The target is a ribbon-helix-helix domain-containing protein from Pseudomonadota.

Target sequence: MISQRDVTAPTTDPVKEFAVVKRSVVVDGHKTSVSLEDAFWSSLKDIAARRGLSLSMQIAAIDQHRRTSNLSSAIRLFVLDYFRERAISTMFIGERVTAPKLTSAH

Starting nanobody, numbered sequentially along the chain: QVQLVETGGGLVQAGGSLRLSCATSGFSILLFSMGWYRQAPGKERELVASINLWDDANYADSVKGRFTISRDNAKNTISLEMNSLKPDDTAVYYCNIIRSFGRIESNWGQGTQVTVSS

Structure prediction before any mutation:
């Protein structure tokens, strides 16, 4: 087990928010690890809290439906999508959703 | 595999009500903005109601005040309550994912027919 004492940098430096930190989580009864920057980790916690979910439940839902082999990437994408939804979701109401997505093939 | 099954459509007189249900499998509704769409013959499919990841609901002007979208987390379903129905609401109704954070192909289900007679 890697102890928390192996975290080499204190959080007094603004660059620390960009540092990737490895954390142990339990997903569907299995221990696994995620490597996330503090901004994504804290955002994920805030999202779970706002939704009335435990952090483990939020991660399990993300893991269940991830399209990548990397859970950390799936978490980052979910966090990004969550906050982008506030900014753009109301712009699509009443729109015709038939435009071809030619620039996003595959 | 992502699947969406719409139920609850039928024939109803103008002014009546229906409640549509969308059963989902292959994904968690907690991860996606979800919407109800409709398509009348000869017309383009249009988004009429949505519920986002923040649980904000939004509606097309043509249905605002008459339709209510809801999410049932316990049943993993999205519902559309339709009140004060008009003949112009006649269409096949579909649920689907509006946005995803990954590359999820969301195929349309068969839909459920709503027919409102005057």
């Amino acid at each position: 087990m890697i102890s928390q004492r192996d975290v080499t940098a204190p959080t007094t430096d603004p660059v620390k928010e960009f540092a990737v930190v490895k954390r142990s989580v339990v997903v569907d009864g299995h221990k696994t690890s995620v490597s996330l920057e503090d901004a994504f980790w804290s955002s994920l916690k805030d999202i779970a809290a706002r939704r009335g979910l435990s952090l483990s439940m939020q991660i399990a839902a993300i893991d269940q439906h991830r399209r990548t082999s990397n859970l950390s990437s799936a978490i980052r994408l979910f966090v990004l999508d969550y906050f982008r939804e506030r900014a753009i979701s109301t712009m699509f109401i009443g729109e015709r959703v038939t435009a071809p997505k030619l620039t996003s093939a595959h | 595999q992502v699947q969406l099954v719409e139920t609850g459509g039928g024939l109803v007189q103008a002014g009546g009500s229906l409640r549509l249900s969308c059963a989902t499998s292959g994904f968690s509704i907690l991860l996606f903005s979800m919407g109800w769409y409709r398509q009348a013959p000869g017309k383009e499919r249009e988004l009429v109601a949505s519920i986002n990841l923040w649980d904000d609901a939004n509606y097309a002007d043509s249905v605002k005040g008459r339709f209510t979208i809801s999410r049932d987390n316990a049943k993993n379903t999205i519902s559309l309550e339709m009140n004060s129905l008009k003949p112009d609401d006649t269409a096949v109704y579909y649920c689907n994912i509006i946005r995803s954070f990954g590359r999820i192909e969301s195929n349309w289900g068969q839909g459920t027919q709503v027919t409102v007679s005057s």

Every structure and binding effect described here comes from computational prediction, and none has been measured.

The first round makes the changes S28→T and E105→T. The binder's S28, in CDR1, only grazes target A61, and E105, in CDR3, has no steady partner. Would you expect this pair to loosen the nanobody's hold? Yes, the predicted hold loosens, and the starting design remains the current lead. The variant has no reliable pose, and such sparse original contacts don't explain the loss.

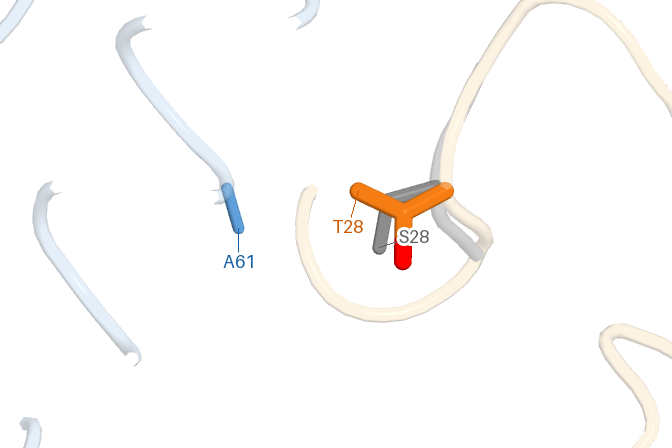
S28→T near target A61, overlaid on the earlier pose, with the old side chain gray, the new one orange and the target blue. Here and below, any dashes link polar atoms that lie close in one sampled model; the text goes by what most predictions agree on, which may be fewer bonds.

Next come L30→D, S50→F and W54→N. In CDR1, L30 rests against target R51 and L53. In CDR2, S50 brushes target I93, while W54 nestles among target R50, Y82, F83 and R86 and hydrogen-bonds to the Y82 backbone. Does binding get worse or better? Worse, the prediction says, with no dependable pose. Trading two large hydrophobic side chains for small polar ones plausibly strips away useful packing.

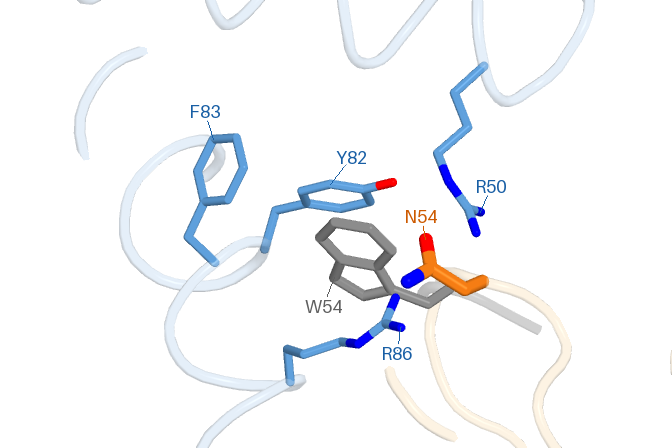
W54→N on the earlier pose, with target R50, Y82, F83 and R86.

F32→L, L53→P and S100→W alter one residue in each CDR. F32 leans on target H65, binder L53 lies against target Y82 and E85, and S100 skims target D81. Is the effect on affinity positive, negative or null? The computed effect is negative, and the pose is uncertain. Proline may distort CDR2, or tryptophan may crowd the interface.

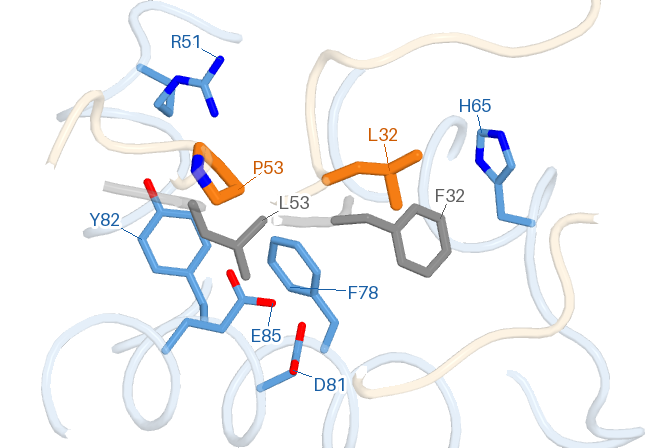
L53→P and F32→L, with target residues including H65, Y82 and E85.

L31→F and S33→G both fall in CDR1, where L31 fits among target A61, I62, H65 and F78, and S33 hydrogen-bonds to target E85. Which tag fits this variant: better, worse or tie? Worse, as modelled, and no clear pose emerges. Phenylalanine could be too bulky for that niche, and glycine has no hydroxyl to offer the glutamate.

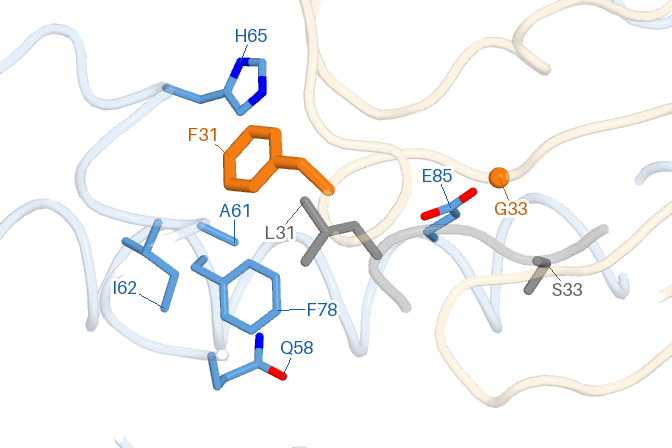
L31→F and S33→G, with target A61, I62, H65, F78 and E85.

The next round combines G26→Q, L53→S and R103→T. The backbones of G26 in CDR1 and R103 in CDR3 hydrogen-bond to target H65 and R67, respectively, while binder L53 meets target Y82 and E85. What happens to binding? It is predicted to deteriorate. Without a trustworthy pose the cause is a guess, but serine would cover much less of the target's tyrosine than leucine does.

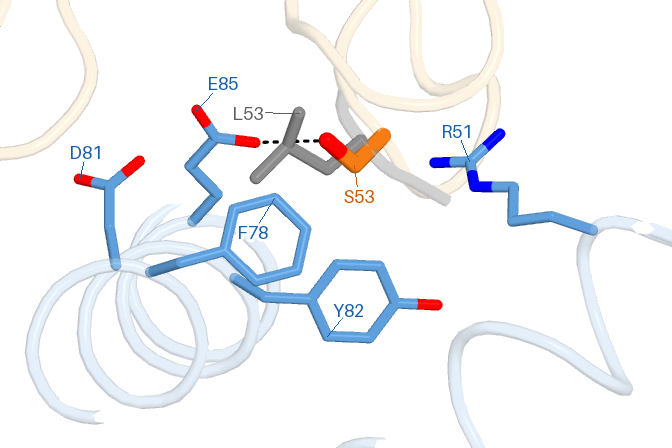
L53→S, with target R51, F78, D81, Y82 and E85.

S28→L enlarges the residue that grazes target A61, and L31→V shortens the one among target A61, I62, H65 and F78. Would you expect a looser hold? No, the modelled hold is about the same, so the starting design stays. Valine may preserve enough hydrophobic contact, or the new leucine may compensate, but the pose is too uncertain to tell.

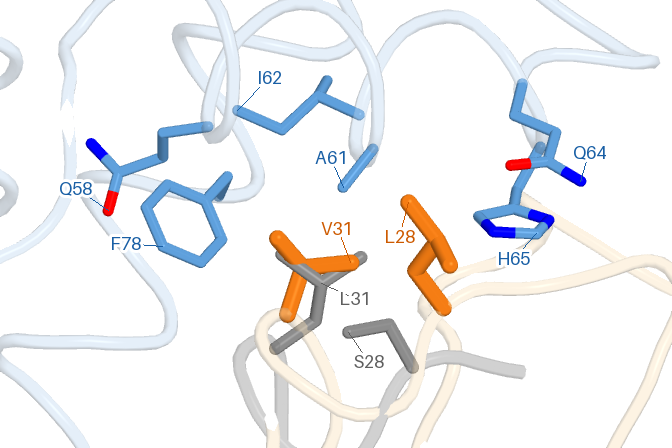
L31→V and S28→L, with target residues including A61, I62, H65 and F78.

Now take F27→Y and S28→A in CDR1, where F27 rests on target H65 and S28 lightly touches target A61. Is binding worse or better? Better, by prediction, and this variant becomes the current lead.

The pose shifts, laying Y27 across target M57, A60, A61 and Q64, with backbone hydrogen bonds to Q64 and H65. A28 adds its own backbone bond to target H65, and framework N73 meets target L53, although binder R99 loses its salt bridge to target D81. The gain probably reflects a better seating of the loop, and neither change can take sole credit.

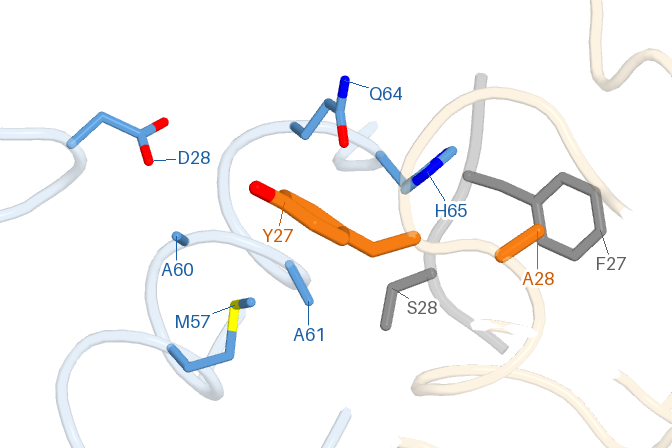
F27→Y and S28→A, with the old binder overlaid on the new pose beside target M57, A60, A61, Q64 and H65.

Y27→E replaces that tyrosine along target M57 to Q64, while F101→I removes a CDR3 ring lying against target D81 and R84. Is the effect on affinity positive, negative or null? Negative, as computed. E27 keeps only a backbone bond to target H65, A28 loses its own, and I101 scarcely reaches target R84. Both rings seem to supply surface that their replacements cannot match.

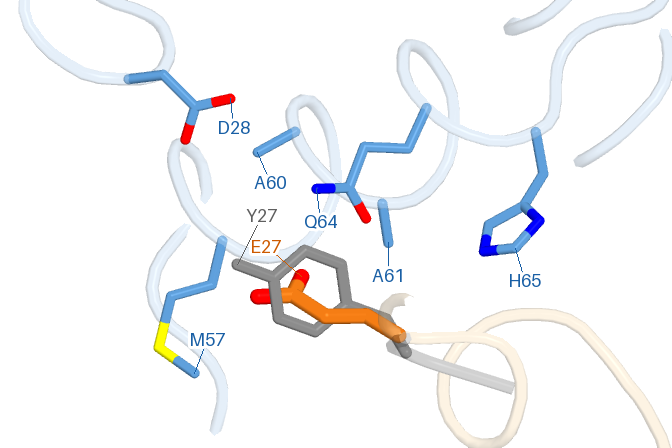
Y27→E, with target M57, A60, A61, Q64 and H65.

G102→R and R103→G move an arginine one step back in CDR3. In the current lead, G102 has no steady contact and R103 just brushes target R67. Better, worse or tie? A predicted tie, so neither change is kept. R102 lies against target L77 and forms a salt bridge with target D81, while G103 still grazes R67. The flexibility of a glycine at 103 might offset that attractive new pairing.

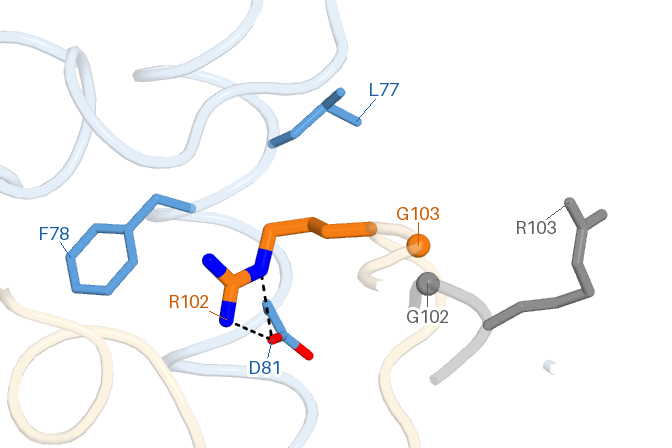
G102→R and R103→G near target L77, F78 and D81, with the old binder on the new pose.

Y27→F removes the hydroxyl from the ring along target M57 to Q64. With it, L30→F enlarges a residue that touches target L53, M57 and A61 and bonds through its backbone to target R51. What happens to binding? Predicted binding deteriorates sharply, leaving no reliable pose. A ring at 30 may not fit where leucine did, though the lost hydroxyl could also matter.

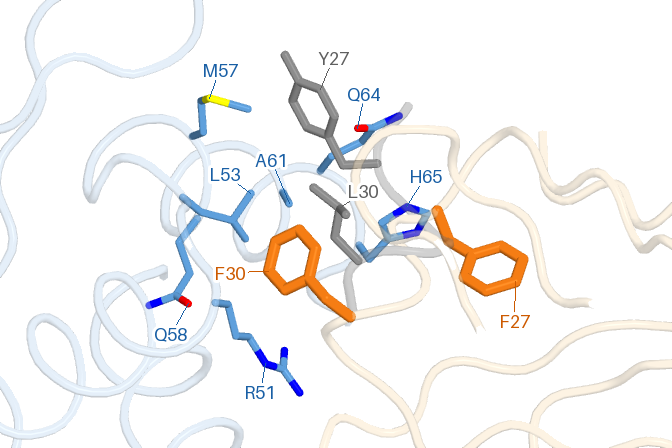
L30→F and Y27→F, with target R51, L53, M57, A61, Q64 and H65.

The same Y27→F change is next paired with W54→F. W54 still sits among target R50, Y82, F83 and R86, bonded to the Y82 backbone. Would you expect these aromatic swaps to loosen the hold? Yes, the computed hold is far looser, and no pose is convincing. Phenylalanine is smaller than tryptophan and lacks the hydrogen-bond donor of either original side chain, which suggests that being aromatic is not enough.

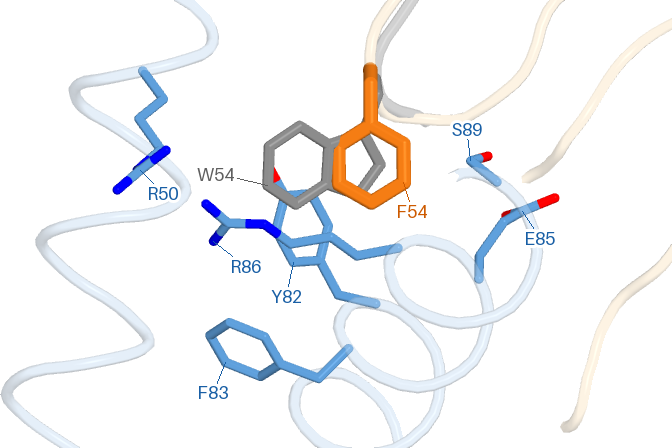
W54→F, with target residues including R50, Y82, F83 and R86.

A28→G and S33→T are small CDR1 changes. A28's backbone bonds to target H65, and S33 bonds to target E85. Does binding get worse or better? Neither, according to the prediction, and the current lead stays.

T33 keeps the bond to target E85, as its hydroxyl would suggest. In a shifted pose, binder residues 27, 28 and 53 lose backbone bonds, but R99 regains target D81, N52 meets target E85 and binder L53 reaches target F78. The gains and losses may roughly cancel.

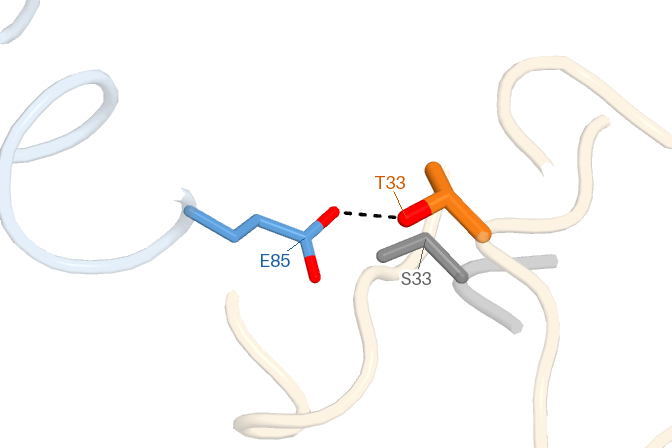
S33→T beside target E85.

Next are S33→L, at that same partner of target E85, and D56→N, at a CDR2 residue that forms a salt bridge with target R86. Is the effect on affinity positive, negative or null? Strongly negative in the prediction, with the pose unresolved. Leucine's side chain cannot hydrogen-bond and asparagine has no charge, so two polar links to the target's helix are probably compromised together.

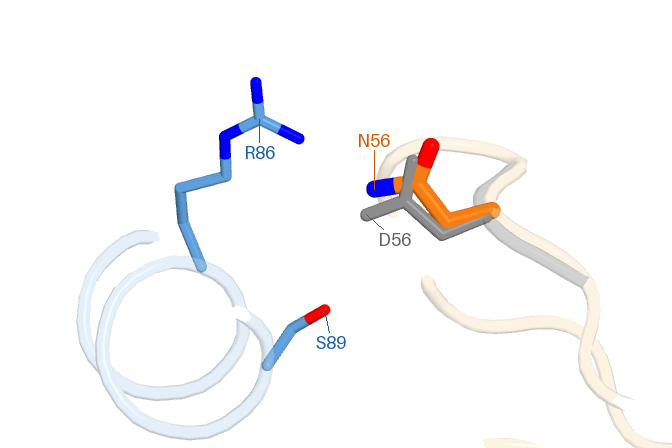
D56→N on the earlier pose, with target R86 and S89.

This round brings Y27→F, W54→Q and N58→Q. Y27 lies along target M57 to Q64, W54 fills the site around target Y82, and N58 in CDR2 skims target V97. Would you tag it better, worse or tie? Worse, as modelled.

The pose moves, and F27 and Q58 have no steady contacts. Q54 retains the backbone bond and contact with target Y82 but loses the tryptophan's other neighbors, and D56 parts from target R86. Despite some new packing elsewhere, keeping the hydrogen bond apparently cannot make up for the surface lost at 27 and 54.

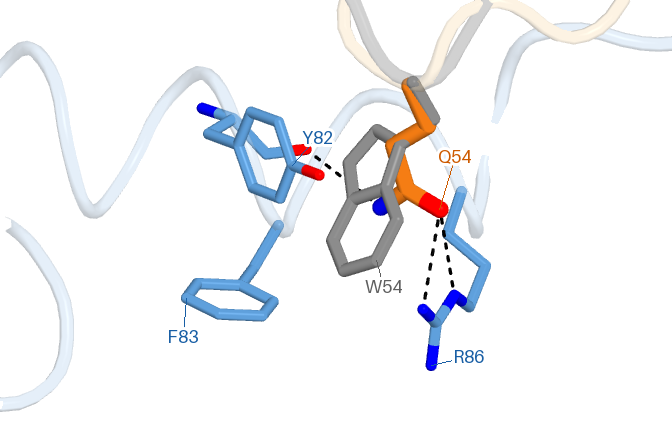
W54→Q near target Y82, F83 and R86, with the old binder on the new pose.

D56→E lengthens the acid paired with target R86, while I98→L and G102→R alter CDR3 residues with no steady contacts. What happens to binding with all three? It is predicted to improve, and the trio joins the current lead.

E56 keeps the salt bridge, L98 reaches target V97, and R102 again lies on target L77 and pairs with D81. As the pose adjusts, target E85 loses a backbone bond from binder L53 but gains contacts with N52 and W54 and a salt bridge with R99. Fuller engagement of the target's acids may explain the gain. R102 also appeared in a tie, however, so it cannot be credited alone.

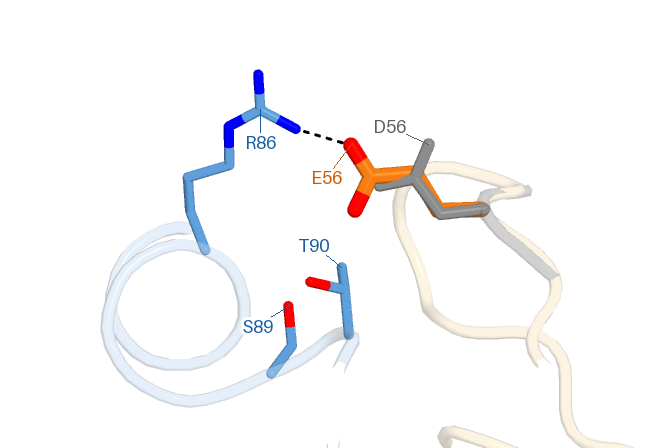
D56→E near target R86, S89 and T90, with the old binder on the new pose.

Y59→R, L98→W and R102→P follow. Y59 in CDR2 has no steady partner, L98 touches target V97, and R102 engages target L77 and D81. Would you expect the hold to loosen? Yes, the modelled hold weakens.

R59 and P102 make no lasting contact, and W98 moves onto target A99 and P100. The shifted pose adds links, including binder E105 to target R67, but costs W54 and N73 some of theirs. Losing the arginine's salt bridge while constraining the loop with proline is a plausible cause.

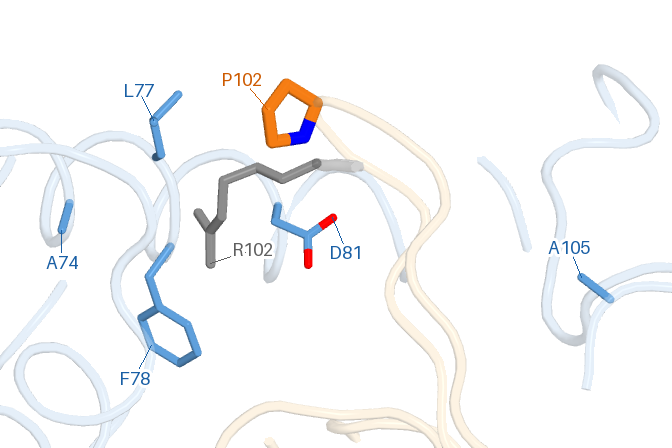
R102→P, with target residues including L77, F78 and D81.

Now Y27→F comes with R102→L. In the current lead, Y27 hydrogen-bonds to target D28 as well as lying along M57 to Q64, and R102 pairs with target D81. Is binding worse or better? Worse, the computation suggests. The binder shifts, leaving F27 against target H65 and L102 only grazing it, while F101 loses target R84 and E85. Neither new side chain can make its predecessor's polar bond, which may unseat both loops.

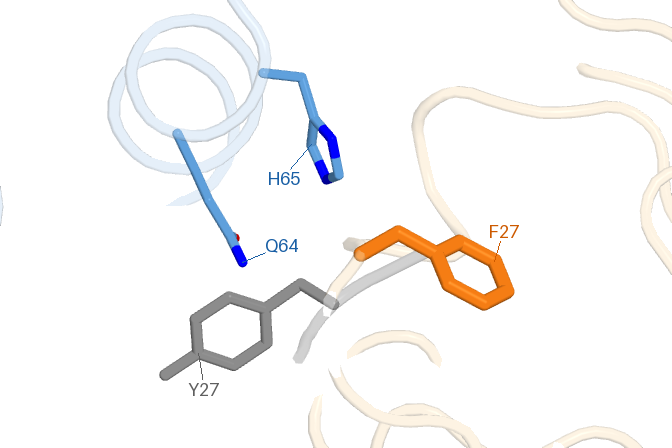
Y27→F near target Q64 and H65, with the old binder on the new pose.

The next variant repeats Y27→F and R102→L, at the partners of target D28 and D81, and adds R103→P, where the backbone bonds to target R67. Is the effect on affinity positive, negative or null? The predicted effect is negative. F27 and L102 both settle against target H65 in a shifted pose, and P103 hardly reaches target R67. The leucine's packing seems a poor exchange for the lost polar links.

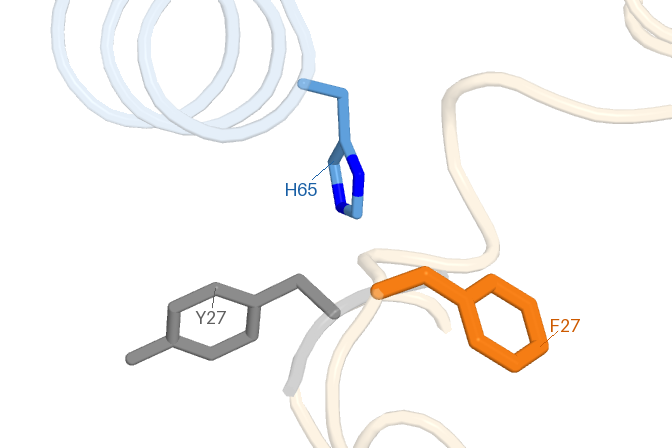
Y27→F beside target H65, with the old binder on the new pose.

F32→L in CDR1 and S106→A in CDR3 change residues that have no steady target contact in the current lead. Better, worse or tie? Better, as predicted, and both changes are kept.

Neither new residue makes a steady contact either, yet the pose shifts. Y27 trades target D28, M57 and A60 for packing against H65, while binder L53 gains a backbone bond to target R51 and contact with target D81. These contacts don't clearly explain the gain, which may arise indirectly from how the loops sit.

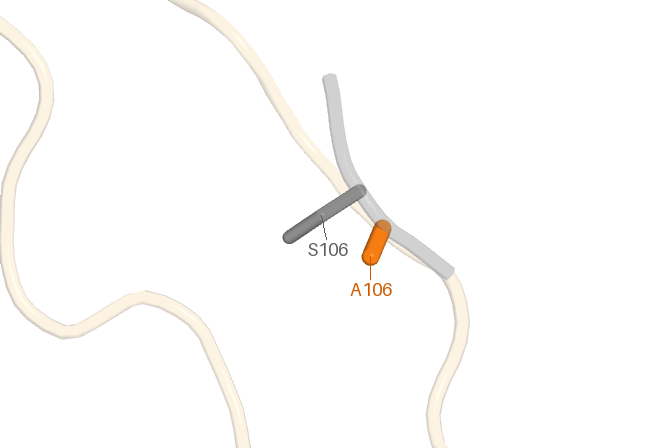
S106→A, with no target residue close enough to draw.

That variant is the best design overall, with a confidently modelled interface and a far better predicted standing than the start. It carries F27→Y, S28→A, F32→L, D56→E, I98→L, G102→R and S106→A.

Final sequence: QVQLVETGGGLVQAGGSLRLSCATSGYAILLLSMGWYRQAPGKERELVASINLWDEANYADSVKGRFTISRDNAKNTISLEMNSLKPDDTAVYYCNILRSFRRIEANWGQGTQVTVSS

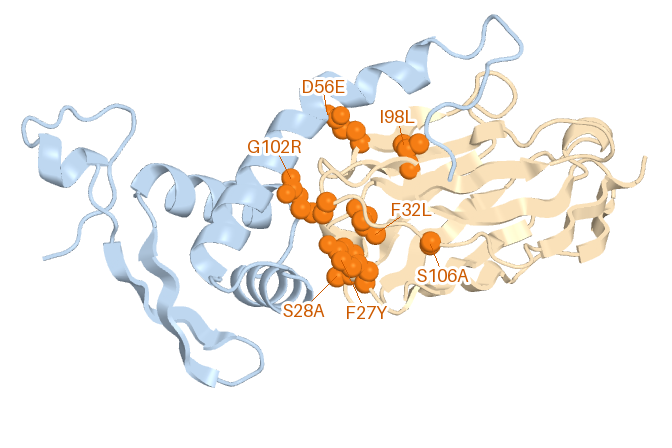
The final complex, with the target pale blue, the binder pale orange and the side chains that differ from the start as orange spheres.

So what does this target want from a binder? The predictions favor hydrophobic packing against its helices, supported by matched charges, though every round bundled changes and each single-position preference is an inference. In CDR1, they favor tyrosine at 27 with alanine at 28 beside target H65, and moderate aliphatic side chains at 30 and 31 around target A61. Position 33 suits a small hydroxyl, serine or threonine, facing target E85.

In CDR2, the favored set is leucine at 53 and tryptophan at 54 against target Y82 and its neighbors, plus acids at 55 and 56 for target R51 and R86. In CDR3, arginines at 99 and 102 pair with target E85 and D81, while phenylalanine at 101 covers the same helix.

The predictions argue against replacing Y27 or W54, even with phenylalanine, and against putting rings at 30 or 31. Variants that removed the hydroxyl at 33, gave up the charge at 56 or 102, or put proline at 53, 102 or 103 also fared worse.